# Fitting a minibinder to a nucleotidyltransferase domain

A valine sits in a loop between a helix and a strand of the target, offering a small hydrophobic foothold beside a run of acidic residues. It marks the site studied here, on a nucleotidyltransferase domain-containing protein from Verrucomicrobiota.

Target sequence: MDLRPLQELADQQTAARAAARDFARRVREALGERIEWIRLYGSLARGDWMGPDESDVDVAVVVREKTEADVRLVLSLAGEQLLRDGFVFSPRVFAPEEFQRLIDRELRLGRDILEEGVLL

Starting binder, a 93-residue minibinder: QEISDKELEEALRKIAKDLGIPEKVVEAALKYYGQAEEENENDELYKMVKKAFKLIRKLLEAEDKGDPDNEDDIRVALLQIKFLLEKIEKYLQ

All structures here are modelled, and every effect on binding is a computational judgment of the predicted interface, not a measurement.

The binder's helix 3 faces the target's Val88 and the acidic loop from Pro52 to Asp56. Its helix 4 lies along the target helix bearing Leu75, Leu82 and Leu83, and reaches the strand from Phe89 to Val93. Each round makes substitutions in the parent sequence, meaning the best binder so far, and is compared with it.

## Round 1: L55N + L79P

L55N + L79P is predicted to diminish binding sharply. In the parent, binder Leu55 rests against target Val88, and binder Leu79 against target Leu75 and Ser76. The variant cannot be placed on the target with confidence. Asparagine puts a polar amide at a hydrophobic contact, while proline lacks the backbone NH that helix 4 needs for regular hydrogen bonding. Either could be responsible, and neither is kept.

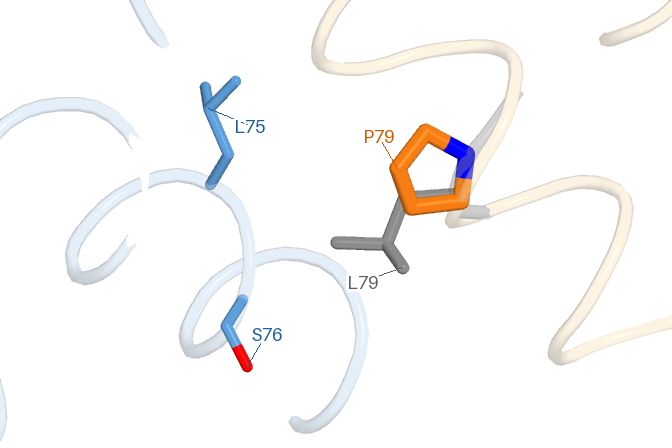
L79P near target Leu75 and Ser76, with the variant laid onto the parent's pose, the old side chain in gray, the new one in orange and target residues in blue. These views use one predicted model apiece and draw its polar contacts as dashes; the text counts only contacts that most of the models share.

## Round 2: L55I + D72Q

L55I + D72Q is predicted to boost binding greatly. Binder Ile55 meets target Val88 just as leucine did. The visible change is in helix 4, where Asp72 only grazed target Val71, Leu75 and Val93. Gln72 lies against both valines and hydrogen bonds to the Val93 backbone. A longer, uncharged side chain plausibly suits this hydrophobic spot better than a carboxylate, although the pairing leaves each substitution's share unknown. Both enter the parent sequence.

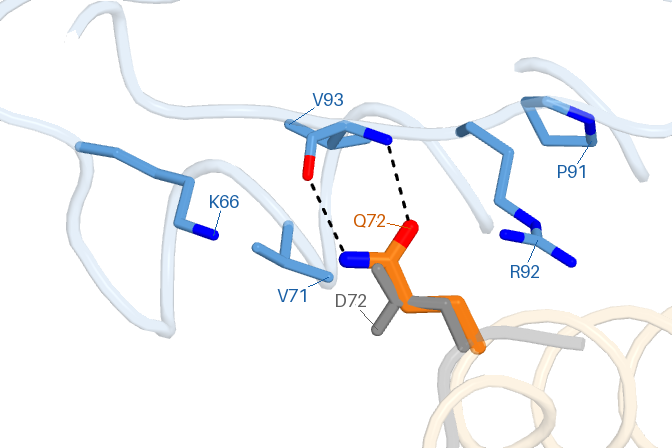
D72Q with target Lys66, Val71, Pro91, Arg92 and Val93.

## Round 3: K54F

With K54F, the prediction is a boost in binding. Binder Lys54, in helix 3, formed a salt bridge with target Asp56, hydrogen bonded to the backbone of Pro52 and Ser55, and touched Asp53 and Val88. Phe54 gives up the polar bonds and spreads across target Asp53 through Asp56, as well as Val88. Meanwhile, binder Lys51 gains a salt bridge to target Asp53 and a hydrogen bond to the Pro52 backbone.

Even an acidic loop has backbone and methylene surface that a ring can cover. The likely benefit is broader packing, with a neighbouring lysine taking over some polar duties. K54F is carried forward.

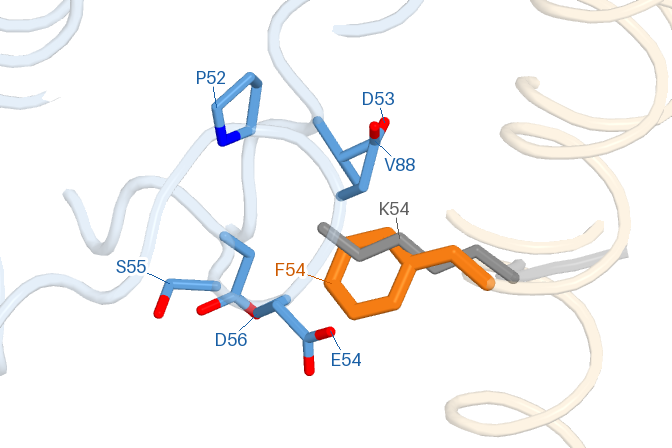
K54F with the target loop from Pro52 to Asp56 and Val88.

## Round 4: I55W + Q72Y

I55W + Q72Y is expected to diminish binding severely. The parent's Ile55 contacts target Val88, and its Gln72 engages target Val71 and Val93, but the variant yields no reliable model of the complex. One or both aromatic rings may be too bulky for the space, and tyrosine also removes the glutamine amide. The parent sequence stands.

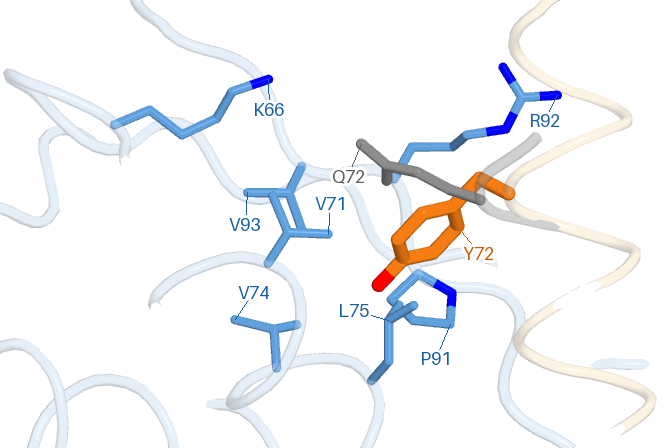
Q72Y, with the variant laid onto the parent's pose, near target residues including Val71, Leu75 and Val93.

## Round 5: F54G

F54G is predicted to diminish binding. Where binder Phe54 covered the target's acidic loop and Val88, glycine makes no lasting contact. This supports the idea that the ring's packing matters, though glycine's flexibility may also loosen helix 3. Phe54 stays.

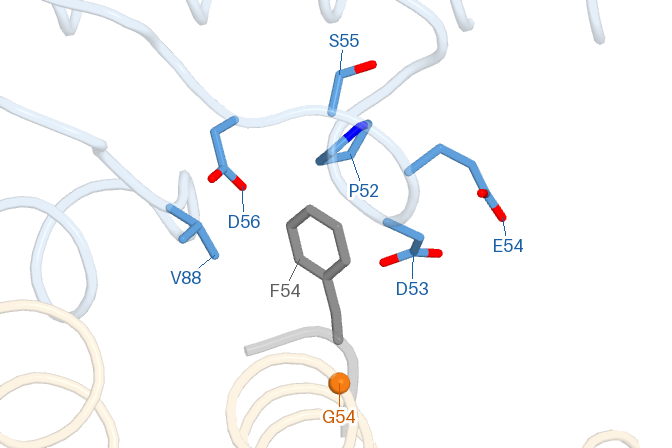
F54G with target Pro52 to Asp56 and Val88.

## Round 6: Q80S

Q80S leaves predicted binding about the same. Binder Gln80, in helix 4, leans on target Leu82 and hydrogen bonds to the Phe89 backbone. The shorter serine only brushes target Gly79 and Leu82, and binder Lys58 also loses its hydrogen bond to target Ser90. These bonds seem dispensable, perhaps because water can satisfy the same groups. With no gain, the parent keeps Gln80.

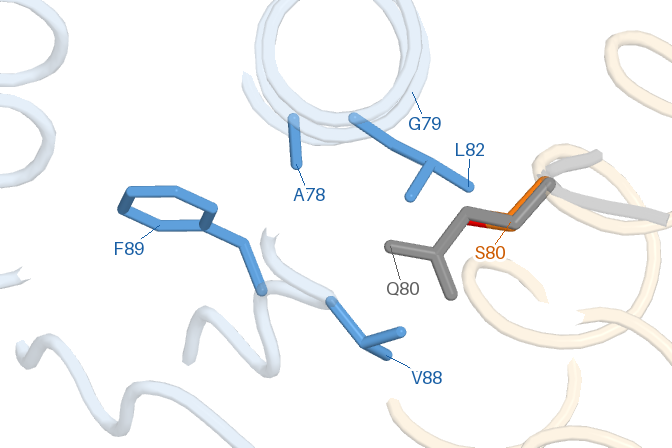
Q80S with target Ala78, Gly79, Leu82, Val88 and Phe89.

## Round 7: K50H + K51W

For K50H + K51W, the model has binding greatly diminished. Both binder lysines, in helix 3, formed salt bridges with target Asp53. His50 offers it a hydrogen bond instead. Trp51 lies against target Leu82, Leu83, Gly86 and Val88, but lacks the lysine's salt bridge and its hydrogen bonds to the backbone of Pro52 and Gly86.

Farther away, binder Gln72 loses its packing against target Val71 and Val93, and binder Arg75 its packing against target Leu75. Lost charge pairing, a bulky ring shifting the binder, or both could explain the result. The pair is discarded.

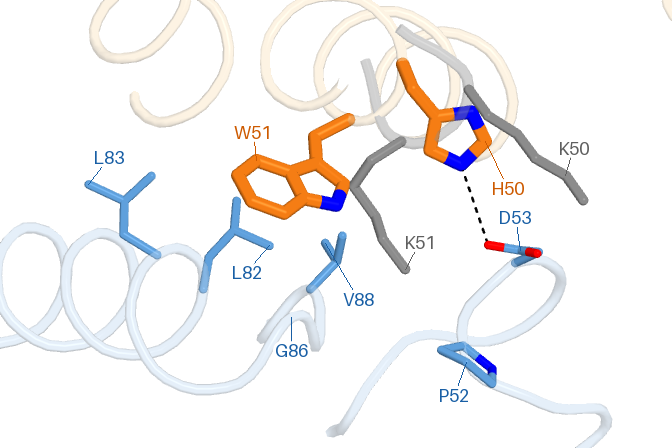
K50H + K51W with target Pro52, Asp53, Leu82, Leu83, Gly86 and Val88.

## Round 8: I3F + K87E

I3F + K87E makes little difference to predicted binding. Binder position 3, in a loop, has no stable target contact with either side chain. In helix 4, Glu87 settles against target Leu83, which Lys87 only skimmed, while binder Phe54 loses touch with target Asp56. Charge probably matters little at position 87 because its partner is nonpolar. Neither substitution is retained.

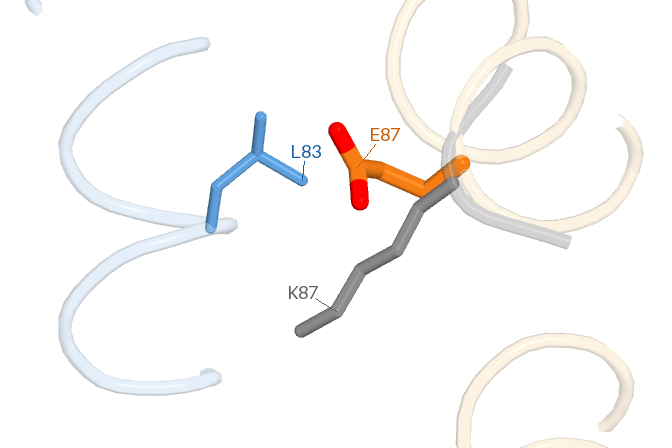
K87E beside target Leu83.

## Round 9: E41H

Predicted binding holds steady with E41H. This binder loop position makes no persistent target contact as glutamate or histidine, so removing its negative charge has no evident partner to affect. The parent is unchanged.

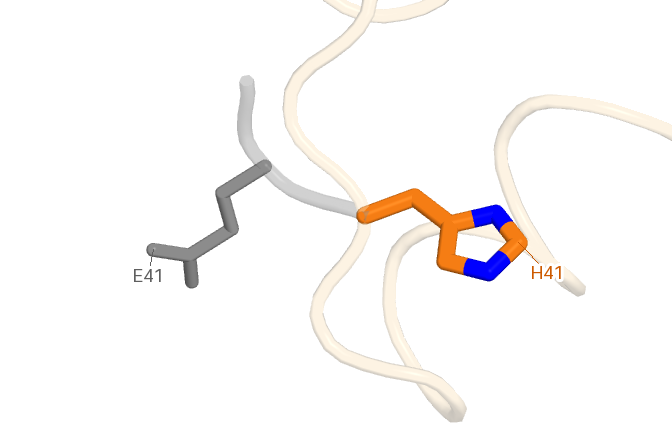
E41H, with no target residue close enough to be drawn.

## Round 10: E38D

E38D has essentially no effect on predicted binding. It shortens an acidic side chain in a binder loop, and neither version engages the target. Glu38 remains.

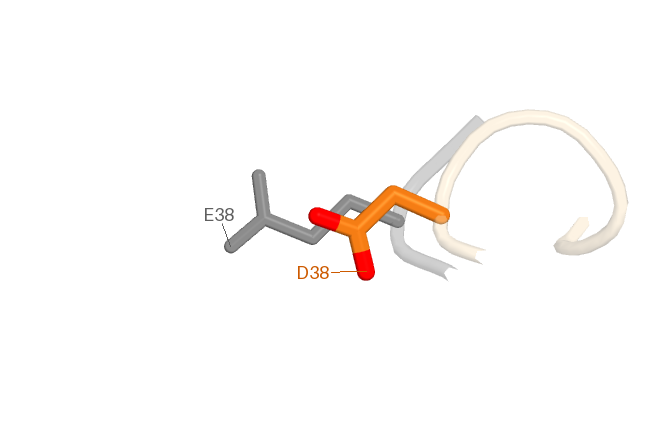
E38D, with no target residue near enough to show.

## Round 11: F83Y

F83Y leaves computed binding roughly level. Binder Phe83, in helix 4, lies over target Gly79, Glu80 and Leu83, where the glycine's lack of a side chain leaves room. Tyrosine preserves that packing and adds a hydrogen bond to target Ser76. The new bond may only repay the cost of taking its partners out of water. Tyrosine is not adopted.

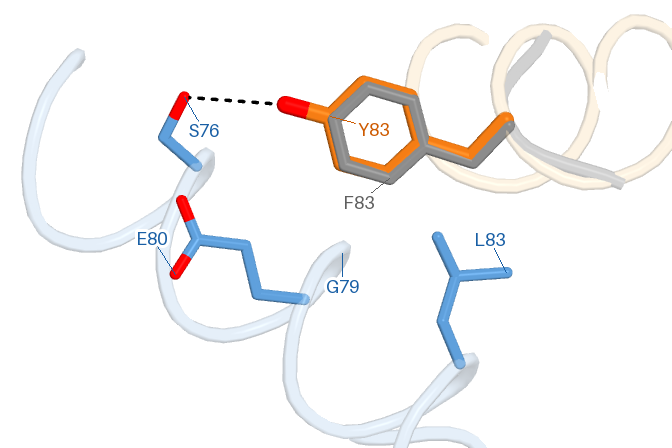
F83Y with target Ser76, Gly79, Glu80 and Leu83.

## Round 12: E10A

E10A is predicted to be neutral for binding. Neither glutamate nor alanine at this helix 1 position holds a target contact. Binder Phe54 again slips from target Asp56, which this substitution does not directly explain and which suggests that the contact is marginal. The parent keeps Glu10.

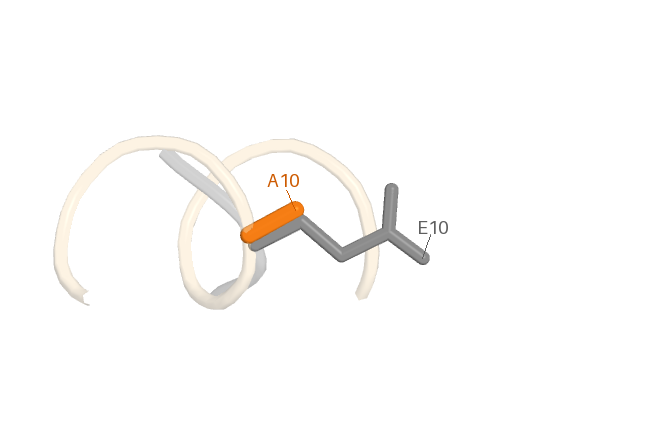
E10A, with no target residue within drawing range.

## Round 13: F83W

With F83W, expected binding stays about where it was. Binder Trp83 covers target Gly79, Glu80 and Leu83, as phenylalanine does, and extends to Ser76. The surface apparently has room for a larger ring but offers no reward for it. Phe83 stays.

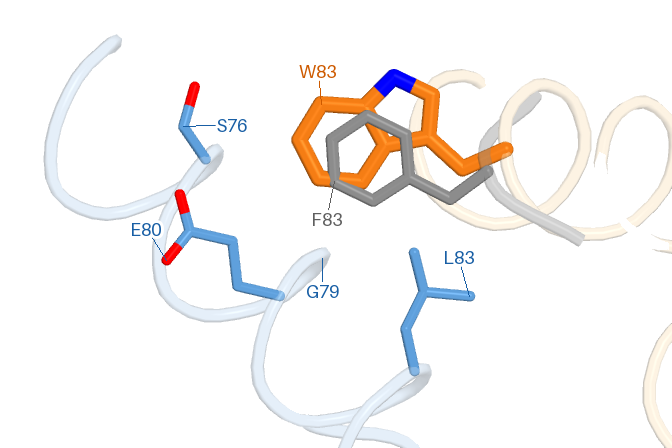
F83W with target Ser76, Gly79, Glu80 and Leu83.

## Round 14: K51N + I55T

K51N + I55T is predicted to diminish binding. Binder Asn51 still meets target Leu82, but loses the lysine's salt bridge to Asp53, its backbone hydrogen bonds to Pro52 and Gly86, and its contact with Val88. Binder Thr55, smaller and more polar than isoleucine, hardly reaches target Val88. Both changes thin helix 3's contacts, so either could contribute. Neither is carried forward.

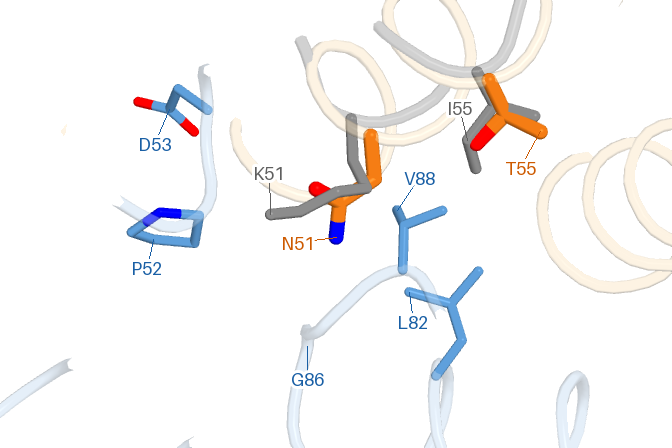
K51N + I55T with target Pro52, Asp53, Leu82, Gly86 and Val88.

## Round 15: R75E

R75E brings no real change in predicted binding. Binder Arg75, in helix 4, pairs with target Glu68 and rests on target Leu75. Glutamate loses the salt bridge but keeps the leucine contact. Tolerance of a charge reversal suggests that this ion pair contributes little, as is common for solvent-exposed ones. Arg75 remains.

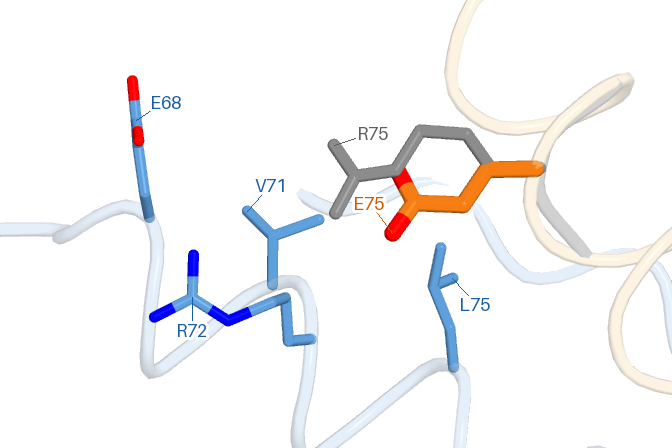
R75E with target Glu68, Val71, Arg72 and Leu75.

## Round 16: F83L

F83L is also computed to leave binding much the same. Binder Leu83 retains the contacts with target Gly79 and Leu83 but loses the one with Glu80. Since leucine and all three aromatic residues tried here fare alike, modest hydrophobic cover seems sufficient. The parent sequence stands.

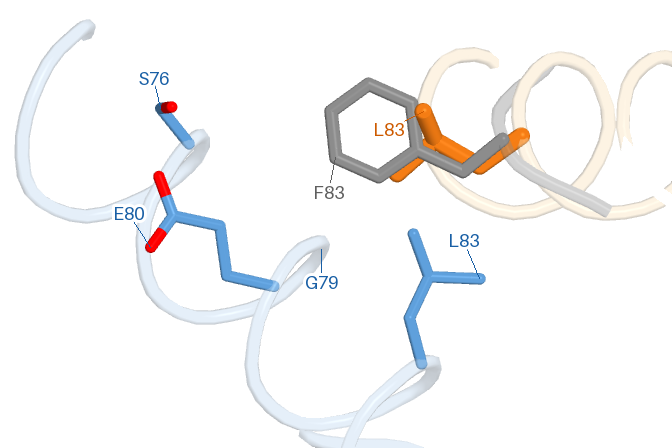
F83L with target Ser76, Gly79, Glu80 and Leu83.

## Round 17: R75S + Q80R

R75S + Q80R is predicted to diminish binding drastically. In the parent, binder Arg75 contacts target Glu68 and Leu75, and binder Gln80 contacts target Leu82 and the Phe89 backbone. The variant has no dependable bound arrangement to inspect.

Each position has tolerated a different substitution alone. Arginine may be too large and charged to fit beside target Leu82, serine may forfeit the target Leu75 packing that glutamate preserved, or the two effects may combine. Both substitutions are dropped.

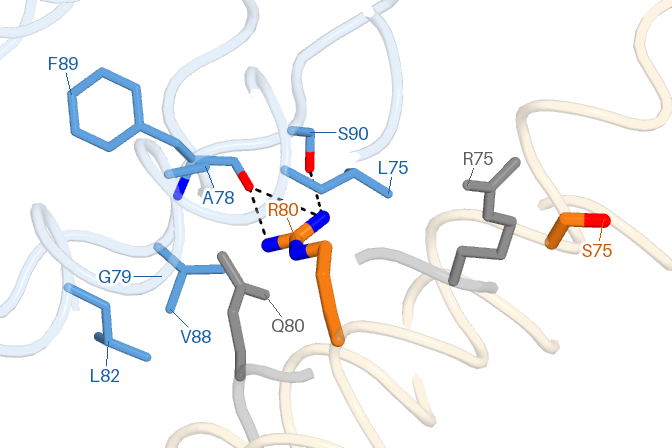
R75S + Q80R, with the variant laid onto the parent's pose, near target residues including Leu75, Leu82 and Phe89.

## Round 18: V76G + F83Y

V76G + F83Y leaves predicted binding about unchanged. Binder Val76, in helix 4, sits against target Leu75 and Pro91, whereas glycine only grazes Leu75. Binder Tyr83 keeps the phenylalanine's contacts, this time without a hydrogen bond to target Ser76. Binder Lys87 gains packing against target Leu83, and binder Phe54 loses it against target Asp56. The contacts do not clearly explain why removing the valine costs so little. The variant is not adopted.

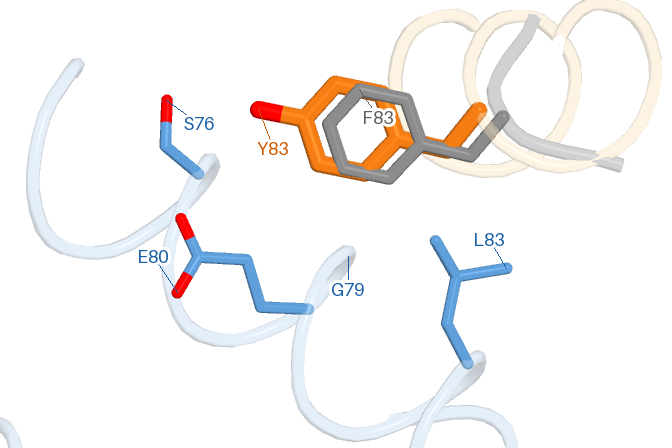
F83Y with target Ser76, Gly79, Glu80 and Leu83.

## The best design

The best design is the parent sequence from round 3, carrying K54F + L55I + D72Q. Its interface is modelled with confidence, and it is predicted to bind far better than the starting binder.

Final sequence: QEISDKELEEALRKIAKDLGIPEKVVEAALKYYGQAEEENENDELYKMVKKAFFIIRKLLEAEDKGDPDNEQDIRVALLQIKFLLEKIEKYLQ

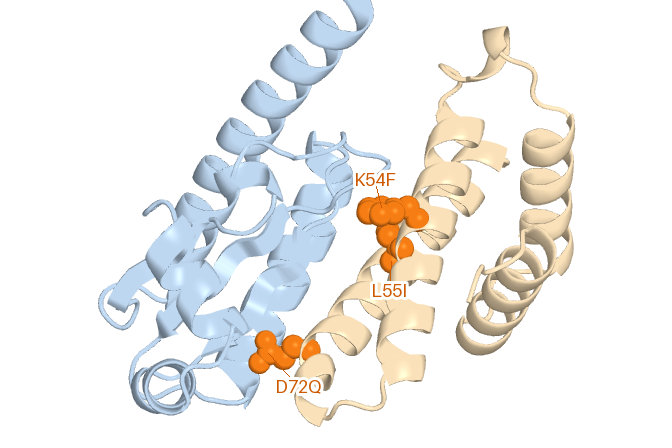
The whole final complex, with the target in pale blue, the binder in pale orange and side chains that differ from the start as orange spheres.

## What this target wants from a binder

In helix 3, the predictions favor a broad ring at binder position 54, covering the target's acidic loop and Val88. Phenylalanine outperforms both lysine and glycine there. Beside it, they favor a medium-sized hydrophobic residue such as Ile55 against target Val88, with Lys50 and Lys51 pairing with target Asp53. In helix 4, they favor uncharged Gln72, which reaches target Val71 and the Val93 backbone. The evidence for binder positions 50, 51, 55 and 72 comes entirely from paired substitutions.

Binder position 83 accepts any of the sizeable hydrophobic or aromatic side chains tried, while positions 75, 76, 80 and 87 each tolerate at least one replacement. The binder's Lys58 and Asp73 form salt bridges with target Asp56 and Arg92, and its Leu84 meets target Leu82, but none is tested directly. Substitutions away from the interface bring no predicted gain.

The predictions argue against glycine at binder position 54. With the caution that pairs cannot assign blame, they also disfavor replacing the lysines at 50 and 51, polar residues at 55, large rings at 55 and 72, proline at 79, and arginine at 80 together with serine at 75.